# An antibody Fv against BolA, swap by swap

The target was the cell division protein BolA from Gammaproteobacteria.

Target sequence: MNLEEIRQILDTAFPDGKVELEADGDRLTLALVSDRFEGLNRVKRQQLVYSPLKDMISSGAVHAVTMSTITPQEAES

Starting Fv, with VH and VL each numbered sequentially: VH: EVQLQQSGAELVKPGASVKLSCTASGFKIEYEILHWVKQRPEQGLEWIGRINAVDGNTKYDPKFQGKATITADTSSNAAYLQLSSLTSEDTAVYFCARGLEYLDYWGQGTLVTVSS VL: DIVLTQSPASLAVSLGQRATISCRASESLSYNGIDSVHWYQQKPGQPPKLLIYRTSNLESGIPTRFSGSGSRTDFTLTINPVEADDVATYYCQQKYGTRMAFGGGTKLEIK

Every structure and binding effect here was computed, not measured.

## The VL loops and VH CDR3

The first mutant changed VL Ile34 to Leu in CDR1, where the isoleucine lay against BolA Leu3, Arg7 and Leu21. Compared with the parent, meaning the best design so far, its predicted binding was equivalent. Leucine kept Leu3 and Arg7 and exchanged Leu21 for Glu4, apparently an even trade between similar aliphatic side chains. Swaps were carried forward only when the prediction improved, so the parent stood.

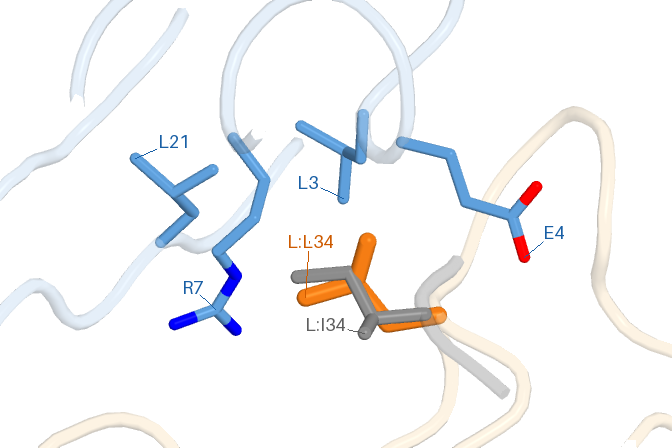
VL Ile34 to Leu, with the old side chain in gray, the new one in orange and BolA Leu3, Glu4, Arg7 and Leu21 in blue. Each close-up shows one of several predicted models, with close polar atoms joined by dashes; only those that persist from model to model count as bonds in the text.

Next came VH Gly99 to Arg, VL Tyr31 to Ser and VL Tyr53 to Ile. Gly99 grazed BolA Glu20, Tyr31 brushed the target's N terminus, and the framework Tyr53 rested on BolA Lys18. Grafting these onto the parent left its modelled grip unchanged. The arginine formed a salt bridge with Glu20, while both VL position 53 and VH Tyr102 let go of Lys18, so gains and losses may have cancelled.

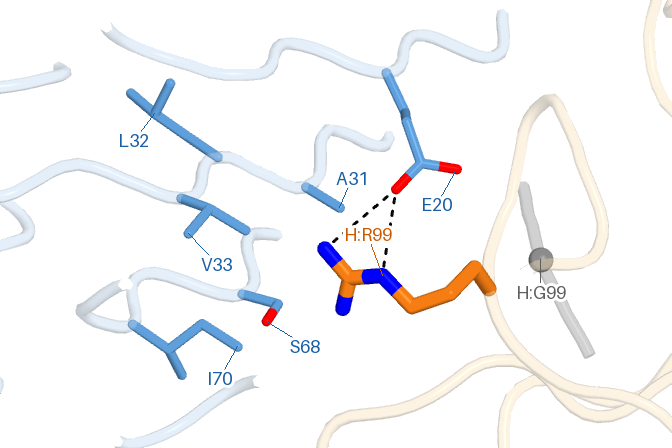
VH Gly99 to Arg, shown with BolA Glu20, Ala31, Ser68 and Ile70.

VH Leu100 to Asn was combined with VL Asn32 to Ile and VL Tyr53 to Ile. Leu100, in CDR3, hydrogen-bonded through its backbone to BolA Glu20 and nestled among strand residues Glu20, Leu21, Glu22, Thr29 and Leu30. Asn32 skimmed BolA Met1 and Leu3, and Tyr53 met Lys18. Taken together, the swaps were predicted to bind less tightly than the parent. No reliable pose emerged. A polar amide plausibly suited the leucine's snug site poorly, though that swap was not isolated.

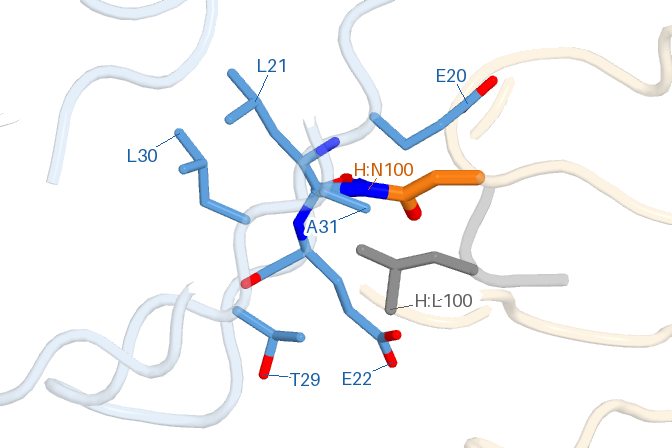
VH Leu100 to Asn, shown with BolA Glu20, Leu21, Glu22, Thr29 and Leu30.

VL Tyr31 to Glu replaced a ring that only brushed BolA Met1, Asn2 and Leu3. The computed interaction was undisturbed by the swap. The glutamate found no lasting partner, suggesting that this position at the rim contributed little.

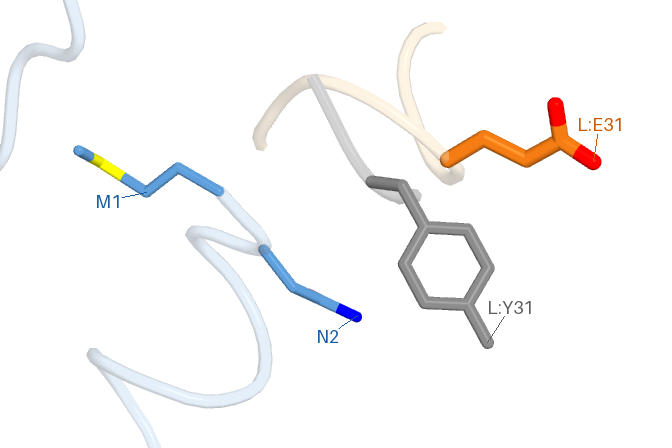
VL Tyr31 to Glu, shown with BolA Met1 and Asn2.

VL Gly33 to Pro altered a residue in glancing contact with BolA Leu3 and Glu4. The predicted effect on binding, judged against the parent, was neutral. Proline still grazed Glu4, although VH Glu101 and VL Ile34 no longer leaned on BolA Leu21. The loop seemed to tolerate a stiffer backbone.

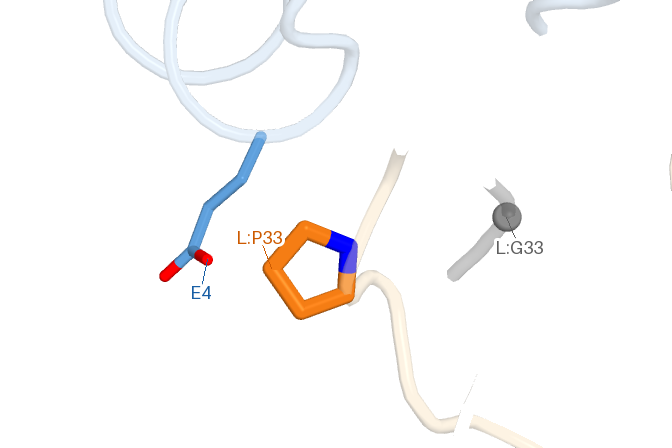
VL Gly33 to Pro near BolA Glu4, with the old binder laid onto the new pose.

VL Arg54 to Leu removed a CDR2 charge that paired with BolA Asp11 but also pressed against the like-charged Arg7. Set beside the parent, this mutant was predicted to bind about equally well. Leucine still lay against Arg7, while VL Ile34 lost its contact there, and VH Asp55 picked up BolA Arg27. Relief from repulsion may have offset the missing bridge to Asp11.

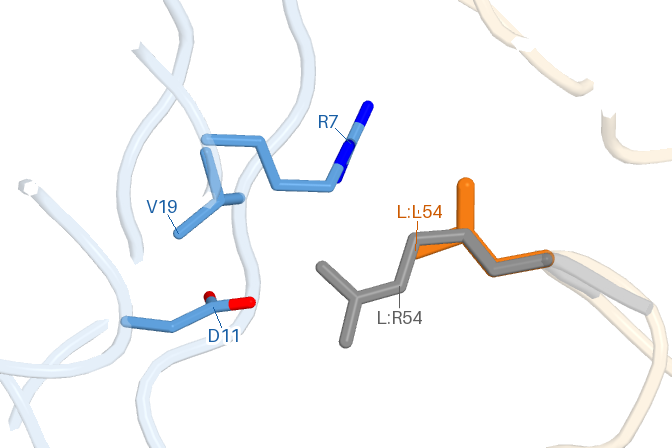
VL Arg54 to Leu, shown with BolA Arg7, Asp11 and Val19.

## Around BolA's acidic strand

One mutant joined VH Arg50 to Val, VH Glu101 to Gln and VL Gly97 to Arg. Arg50 formed a salt bridge with BolA Glu22. Glu101 formed another with BolA Arg7 and hydrogen-bonded to Glu20 and Leu21, while Gly97 lightly touched BolA Glu22 and Ala23. Introducing the trio greatly loosened the parent's predicted grip. The complex could not be placed with confidence. Removing charge pairs was a likely cause, but a bulky arginine in place of glycine could also have interfered.

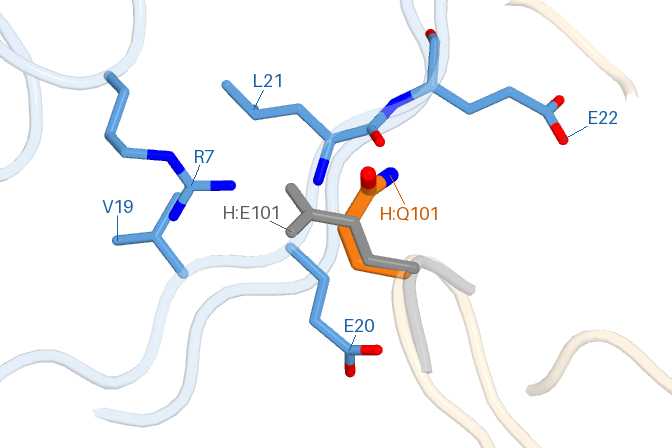
VH Glu101 to Gln, laid onto the parent's pose, with BolA Arg7, Glu20, Leu21 and Glu22.

Another carried VH Tyr31 to His, VL Ile34 to Leu and VL Lys95 to Ser. Tyr31 skimmed BolA Arg42 and Ser68, Ile34 sat on BolA Leu3, Arg7 and Leu21, and Lys95 paired with BolA Glu22. As a set, these were expected to bind about as tightly as the parent. Neither the histidine nor the new serine held a contact, but hydrogen bonds appeared from the VL Asp35 backbone to BolA Glu4 and from VL Ser36 to Arg7, perhaps compensating for the lost salt bridge.

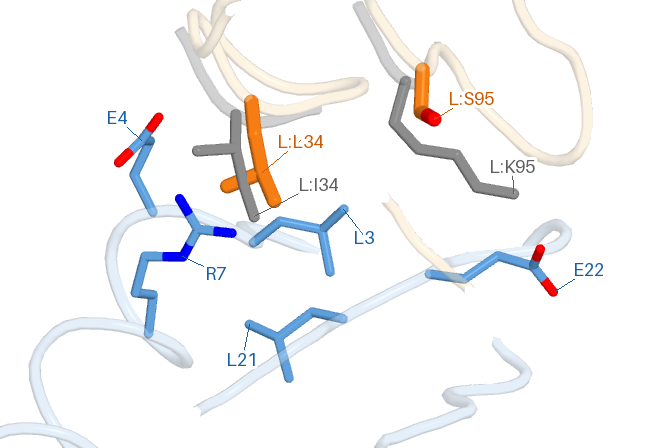
VL Ile34 to Leu and VL Lys95 to Ser, shown with BolA Leu3, Glu4, Arg7, Leu21 and Glu22.

VL Gly97 to Ile added bulk where CDR3 just reached BolA Glu22 and Ala23. The swap left the modelled interaction about as strong as before. Isoleucine only grazed the same residues, so it probably buried little surface. Elsewhere, VH Tyr31 met BolA Arg42 and VH Asp55 paired with Arg27, but VH Asp104 approached the like-charged Glu20 and some packing on Leu21 was lost.

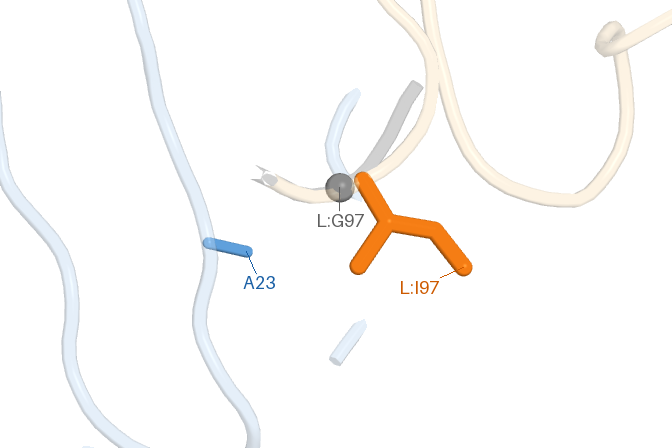
VL Gly97 to Ile beside BolA Ala23.

VH Lys59 to Arg changed the CDR2 residue that formed a salt bridge with BolA Asp24. Relative to the parent, the computed effect was neutral. Arginine preserved the bridge, suggesting that either positive side chain would serve. VH Asp55 again reached BolA Arg27, and VL Ile34 slipped off Leu21.

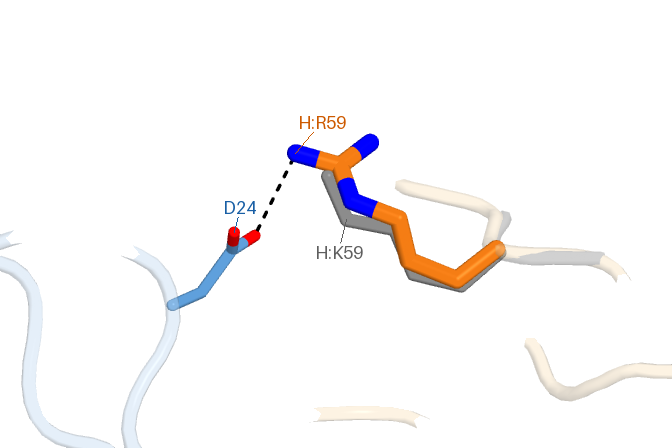
VH Lys59 to Arg beside BolA Asp24.

## VH CDR1 and CDR2

VH Ile33 to Ser put a small polar side chain at a CDR1 position that had no consistent contact with BolA. Weighed against the parent, its predicted binding was far better, and it became the new parent. Serine had no consistent contact either. VH Asp55 paired with BolA Arg27, and VL Ile34 came off Arg7 and Leu21, but such shifts had also accompanied neutral swaps, so the contacts did not explain the gain. Possibly the smaller residue let neighbouring loops settle differently.

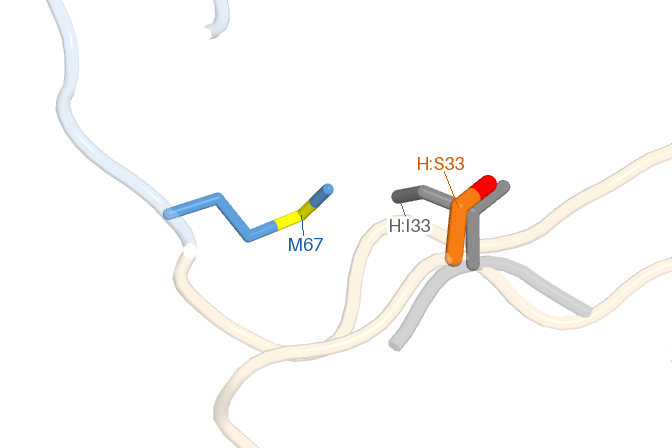
VH Ile33 to Ser, shown with BolA Met67.

On that background came VH Tyr31 to Trp, VH Glu32 to Asp and VH Asn52 to Val. Tyr31 now rested on BolA Arg42, Glu32 had no steady partner, and Asn52 hydrogen-bonded to BolA Glu22. Grafting them in left the predicted grip unchanged. Tryptophan kept Arg42, while the valine and VH Ser33 settled against BolA Met67. That packing may have been offset by the lost hydrogen bond, reduced VH CDR3 packing and a broken bridge from VL Arg54 to BolA Asp11.

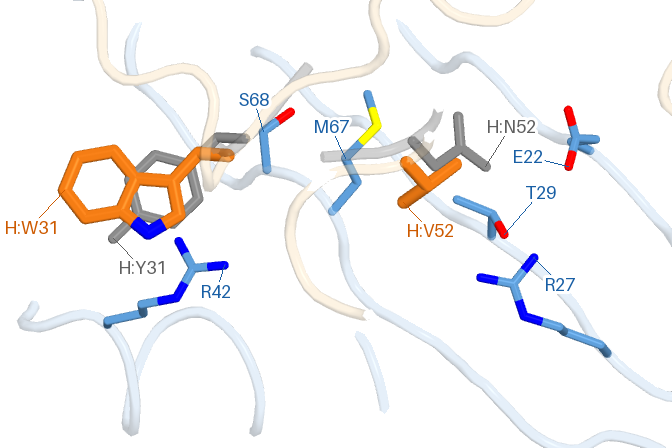
VH Tyr31 to Trp and VH Asn52 to Val, shown with BolA Glu22, Arg42 and Met67.

VH Asp55 to Tyr replaced the CDR2 carboxylate paired with BolA Arg27. Taken alone, this swap was predicted to make binding far weaker than the parent's. Tyrosine lay against BolA Arg27 and Thr66 and hydrogen-bonded to the threonine, while VL Ile34 regained Arg7 and Leu21. The added contacts apparently could not make up for exchanging a compact acid for a large neutral ring beside an arginine.

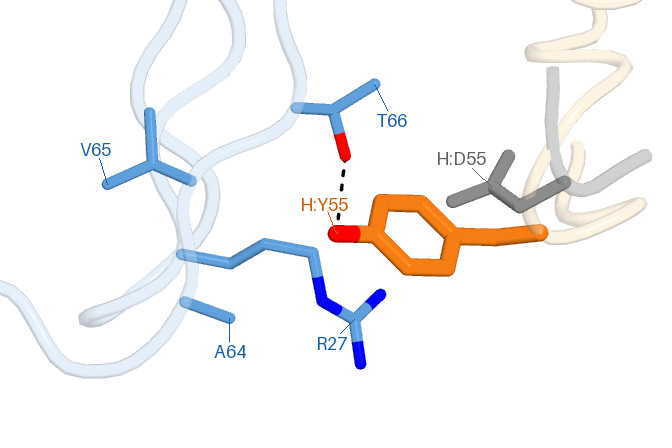
VH Asp55 to Tyr, shown with BolA Arg27, Ala64, Val65 and Thr66.

## Facing BolA's terminal helices

VL Ile34 to Leu returned in the Ser33 parent, where the isoleucine rested only on BolA Leu3. The predicted interaction was undisturbed. Leucine made the same contact, although VH Tyr102 drew away from BolA Lys18. The two isomers again looked interchangeable.

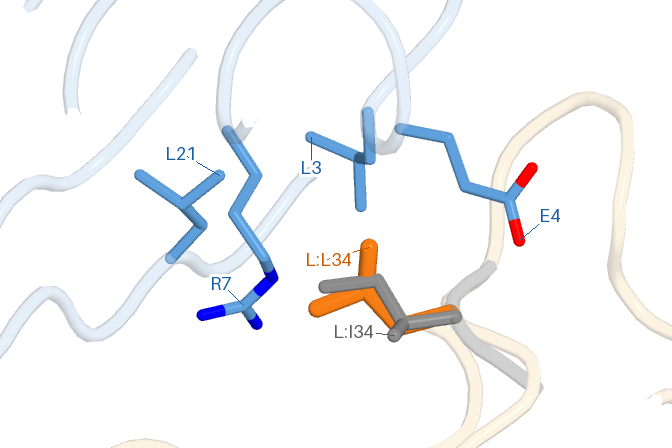
VL Ile34 to Leu, shown with BolA Leu3, Glu4, Arg7 and Leu21.

The next mutant combined VH Asp55 to Glu, VH Tyr102 to Phe and VL Tyr31 to Arg. In the parent, Asp55 paired with BolA Arg27, Tyr102 lay across BolA Lys18 and Glu20, and Tyr31 met BolA Asn2. The computed effect was a reduction in binding. Glutamate kept the bridge and added a hydrogen bond to BolA Thr66, phenylalanine retained the ring's packing, and the new arginine merely grazed Met1. VH Glu101 also lost its packing on BolA Leu21. The longer acid or the lost packing might have mattered, but no single swap could be blamed.

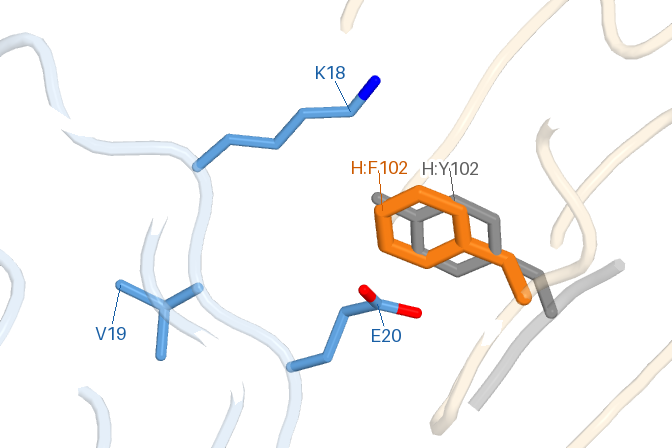
VH Tyr102 to Phe, shown with BolA Lys18, Val19 and Glu20.

VH Gly26 to Leu, VL Ser30 to Tyr and VL Arg54 to Trp came together. Gly26 brushed BolA Ser77, Ser30 skimmed BolA Asn2 and Glu4, and Arg54 lay on BolA Arg7 while pairing with Asp11. Against the parent, modelled binding was judged far worse. There was no dependable pose to inspect. Since leucine had been tolerated at VL position 54 in the earlier parent, added bulk at one or more sites seemed a likelier cause than the lost charge alone.

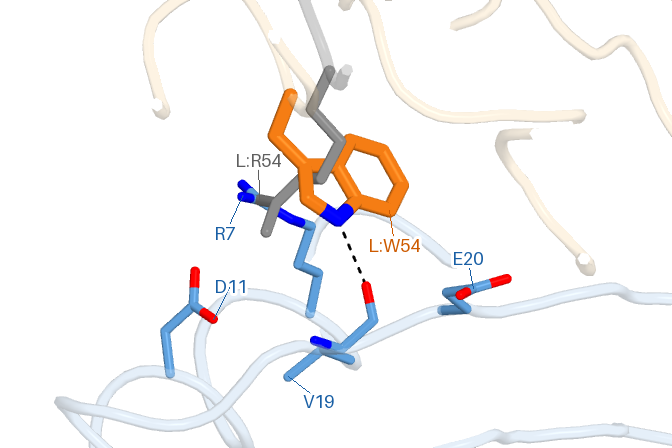
VL Arg54 to Trp, shown with BolA Arg7, Asp11, Val19 and Glu20.

VH Glu32 to Phe was joined by VL Ile34 to Leu and VL Ser36 to Glu. Neither Glu32 nor Ser36 had a steady partner, and Ile34 touched BolA Leu3. Grafting these onto the parent improved its predicted grip, and all three were carried forward. Phenylalanine lodged against BolA Ile70 and Ala75, leucine covered Leu3, Glu4 and Arg7, and the new glutamate formed a salt bridge with Arg7.

VH Val2, Gly26 and Tyr31 also engaged BolA Glu76, Ser77 and Ile70, respectively, while VH Asp55 released Arg27. Hydrophobic packing near the target's C terminus and charge pairing at its first helix were both plausible sources of the gain.

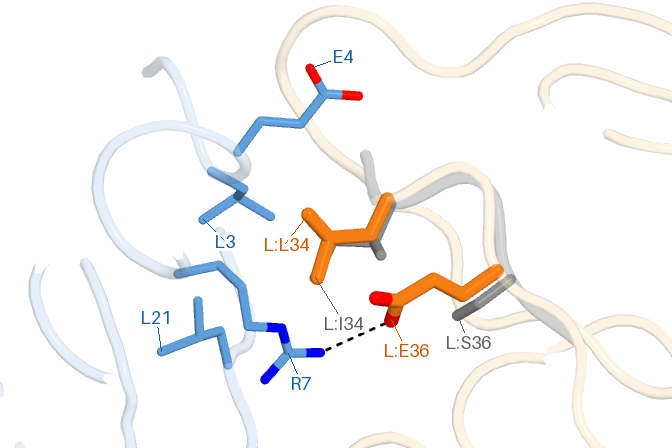
VL Ile34 to Leu and VL Ser36 to Glu, shown with BolA Leu3, Glu4, Arg7 and Leu21.

VH Phe32 to Glu restored the original residue where the ring met BolA Ile70 and Ala75, leaving both VL swaps in place. On its own, this reversion was predicted to bind less tightly than the parent, so phenylalanine stayed. Glutamate again found no lasting contact. This isolated a contribution from the ring, probably because it covered a nonpolar patch ill suited to a carboxylate.

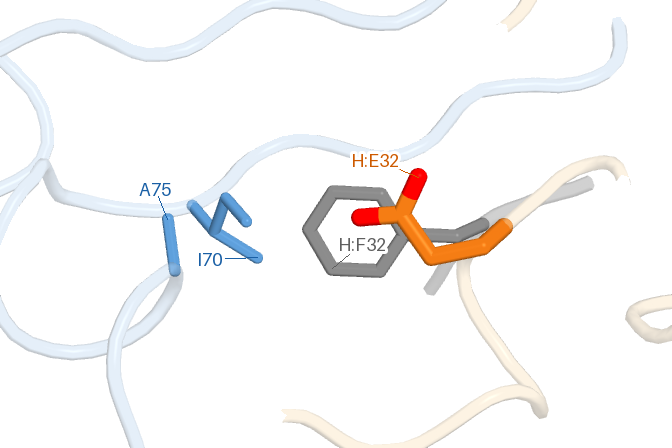
VH Phe32 to Glu, shown with BolA Ile70 and Ala75.

## The whole interface

The best design carried VH Glu32 to Phe, VH Ile33 to Ser, VL Ile34 to Leu and VL Ser36 to Glu. It was predicted to bind far better than the starting Fv, with moderate confidence in the modelled interface.

Final Fv: VH: EVQLQQSGAELVKPGASVKLSCTASGFKIEYFSLHWVKQRPEQGLEWIGRINAVDGNTKYDPKFQGKATITADTSSNAAYLQLSSLTSEDTAVYFCARGLEYLDYWGQGTLVTVSS VL: DIVLTQSPASLAVSLGQRATISCRASESLSYNGLDEVHWYQQKPGQPPKLLIYRTSNLESGIPTRFSGSGSRTDFTLTINPVEADDVATYYCQQKYGTRMAFGGGTKLEIK

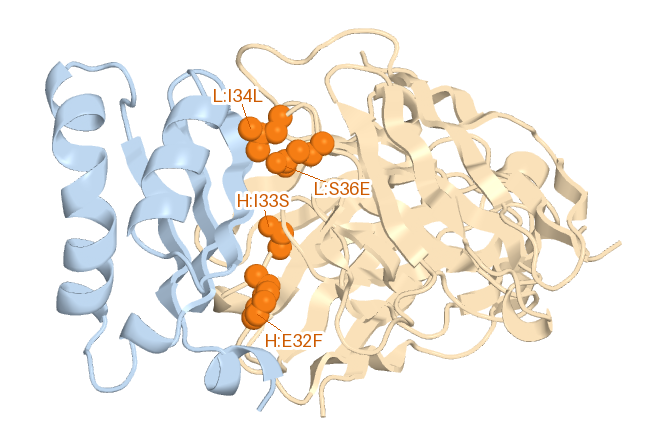
The final complex, with BolA in pale blue, the Fv in pale orange and the side chains that differ from the start as orange spheres.

The predictions favored a binder centred on BolA's strand from Lys18 to Asp24, with a hydrophobic VH Leu100 against the sheet and an acidic VH Glu101 reaching BolA Arg7. Complementary charges surrounded them: VH Arg50 and VL Lys95 for BolA Glu22, lysine or arginine at VH position 59 for Asp24, VL Glu59 for Lys18, and VL Glu36 for Arg7. These roles rested mainly on modelled contacts and combined swaps, and VL Lys95 was dispensable in one combination.

The clearest preferences lay in VH CDR1: phenylalanine over glutamate at position 32, facing BolA Ile70 and Ala75, and serine over isoleucine at position 33. VL position 34 accepted either leucine or isoleucine. The predictions disfavored tyrosine in place of VH Asp55, along with combinations that made VH Leu100 polar, neutralized VH Arg50 and Glu101, or added bulk at VH position 26 and VL positions 30 and 54.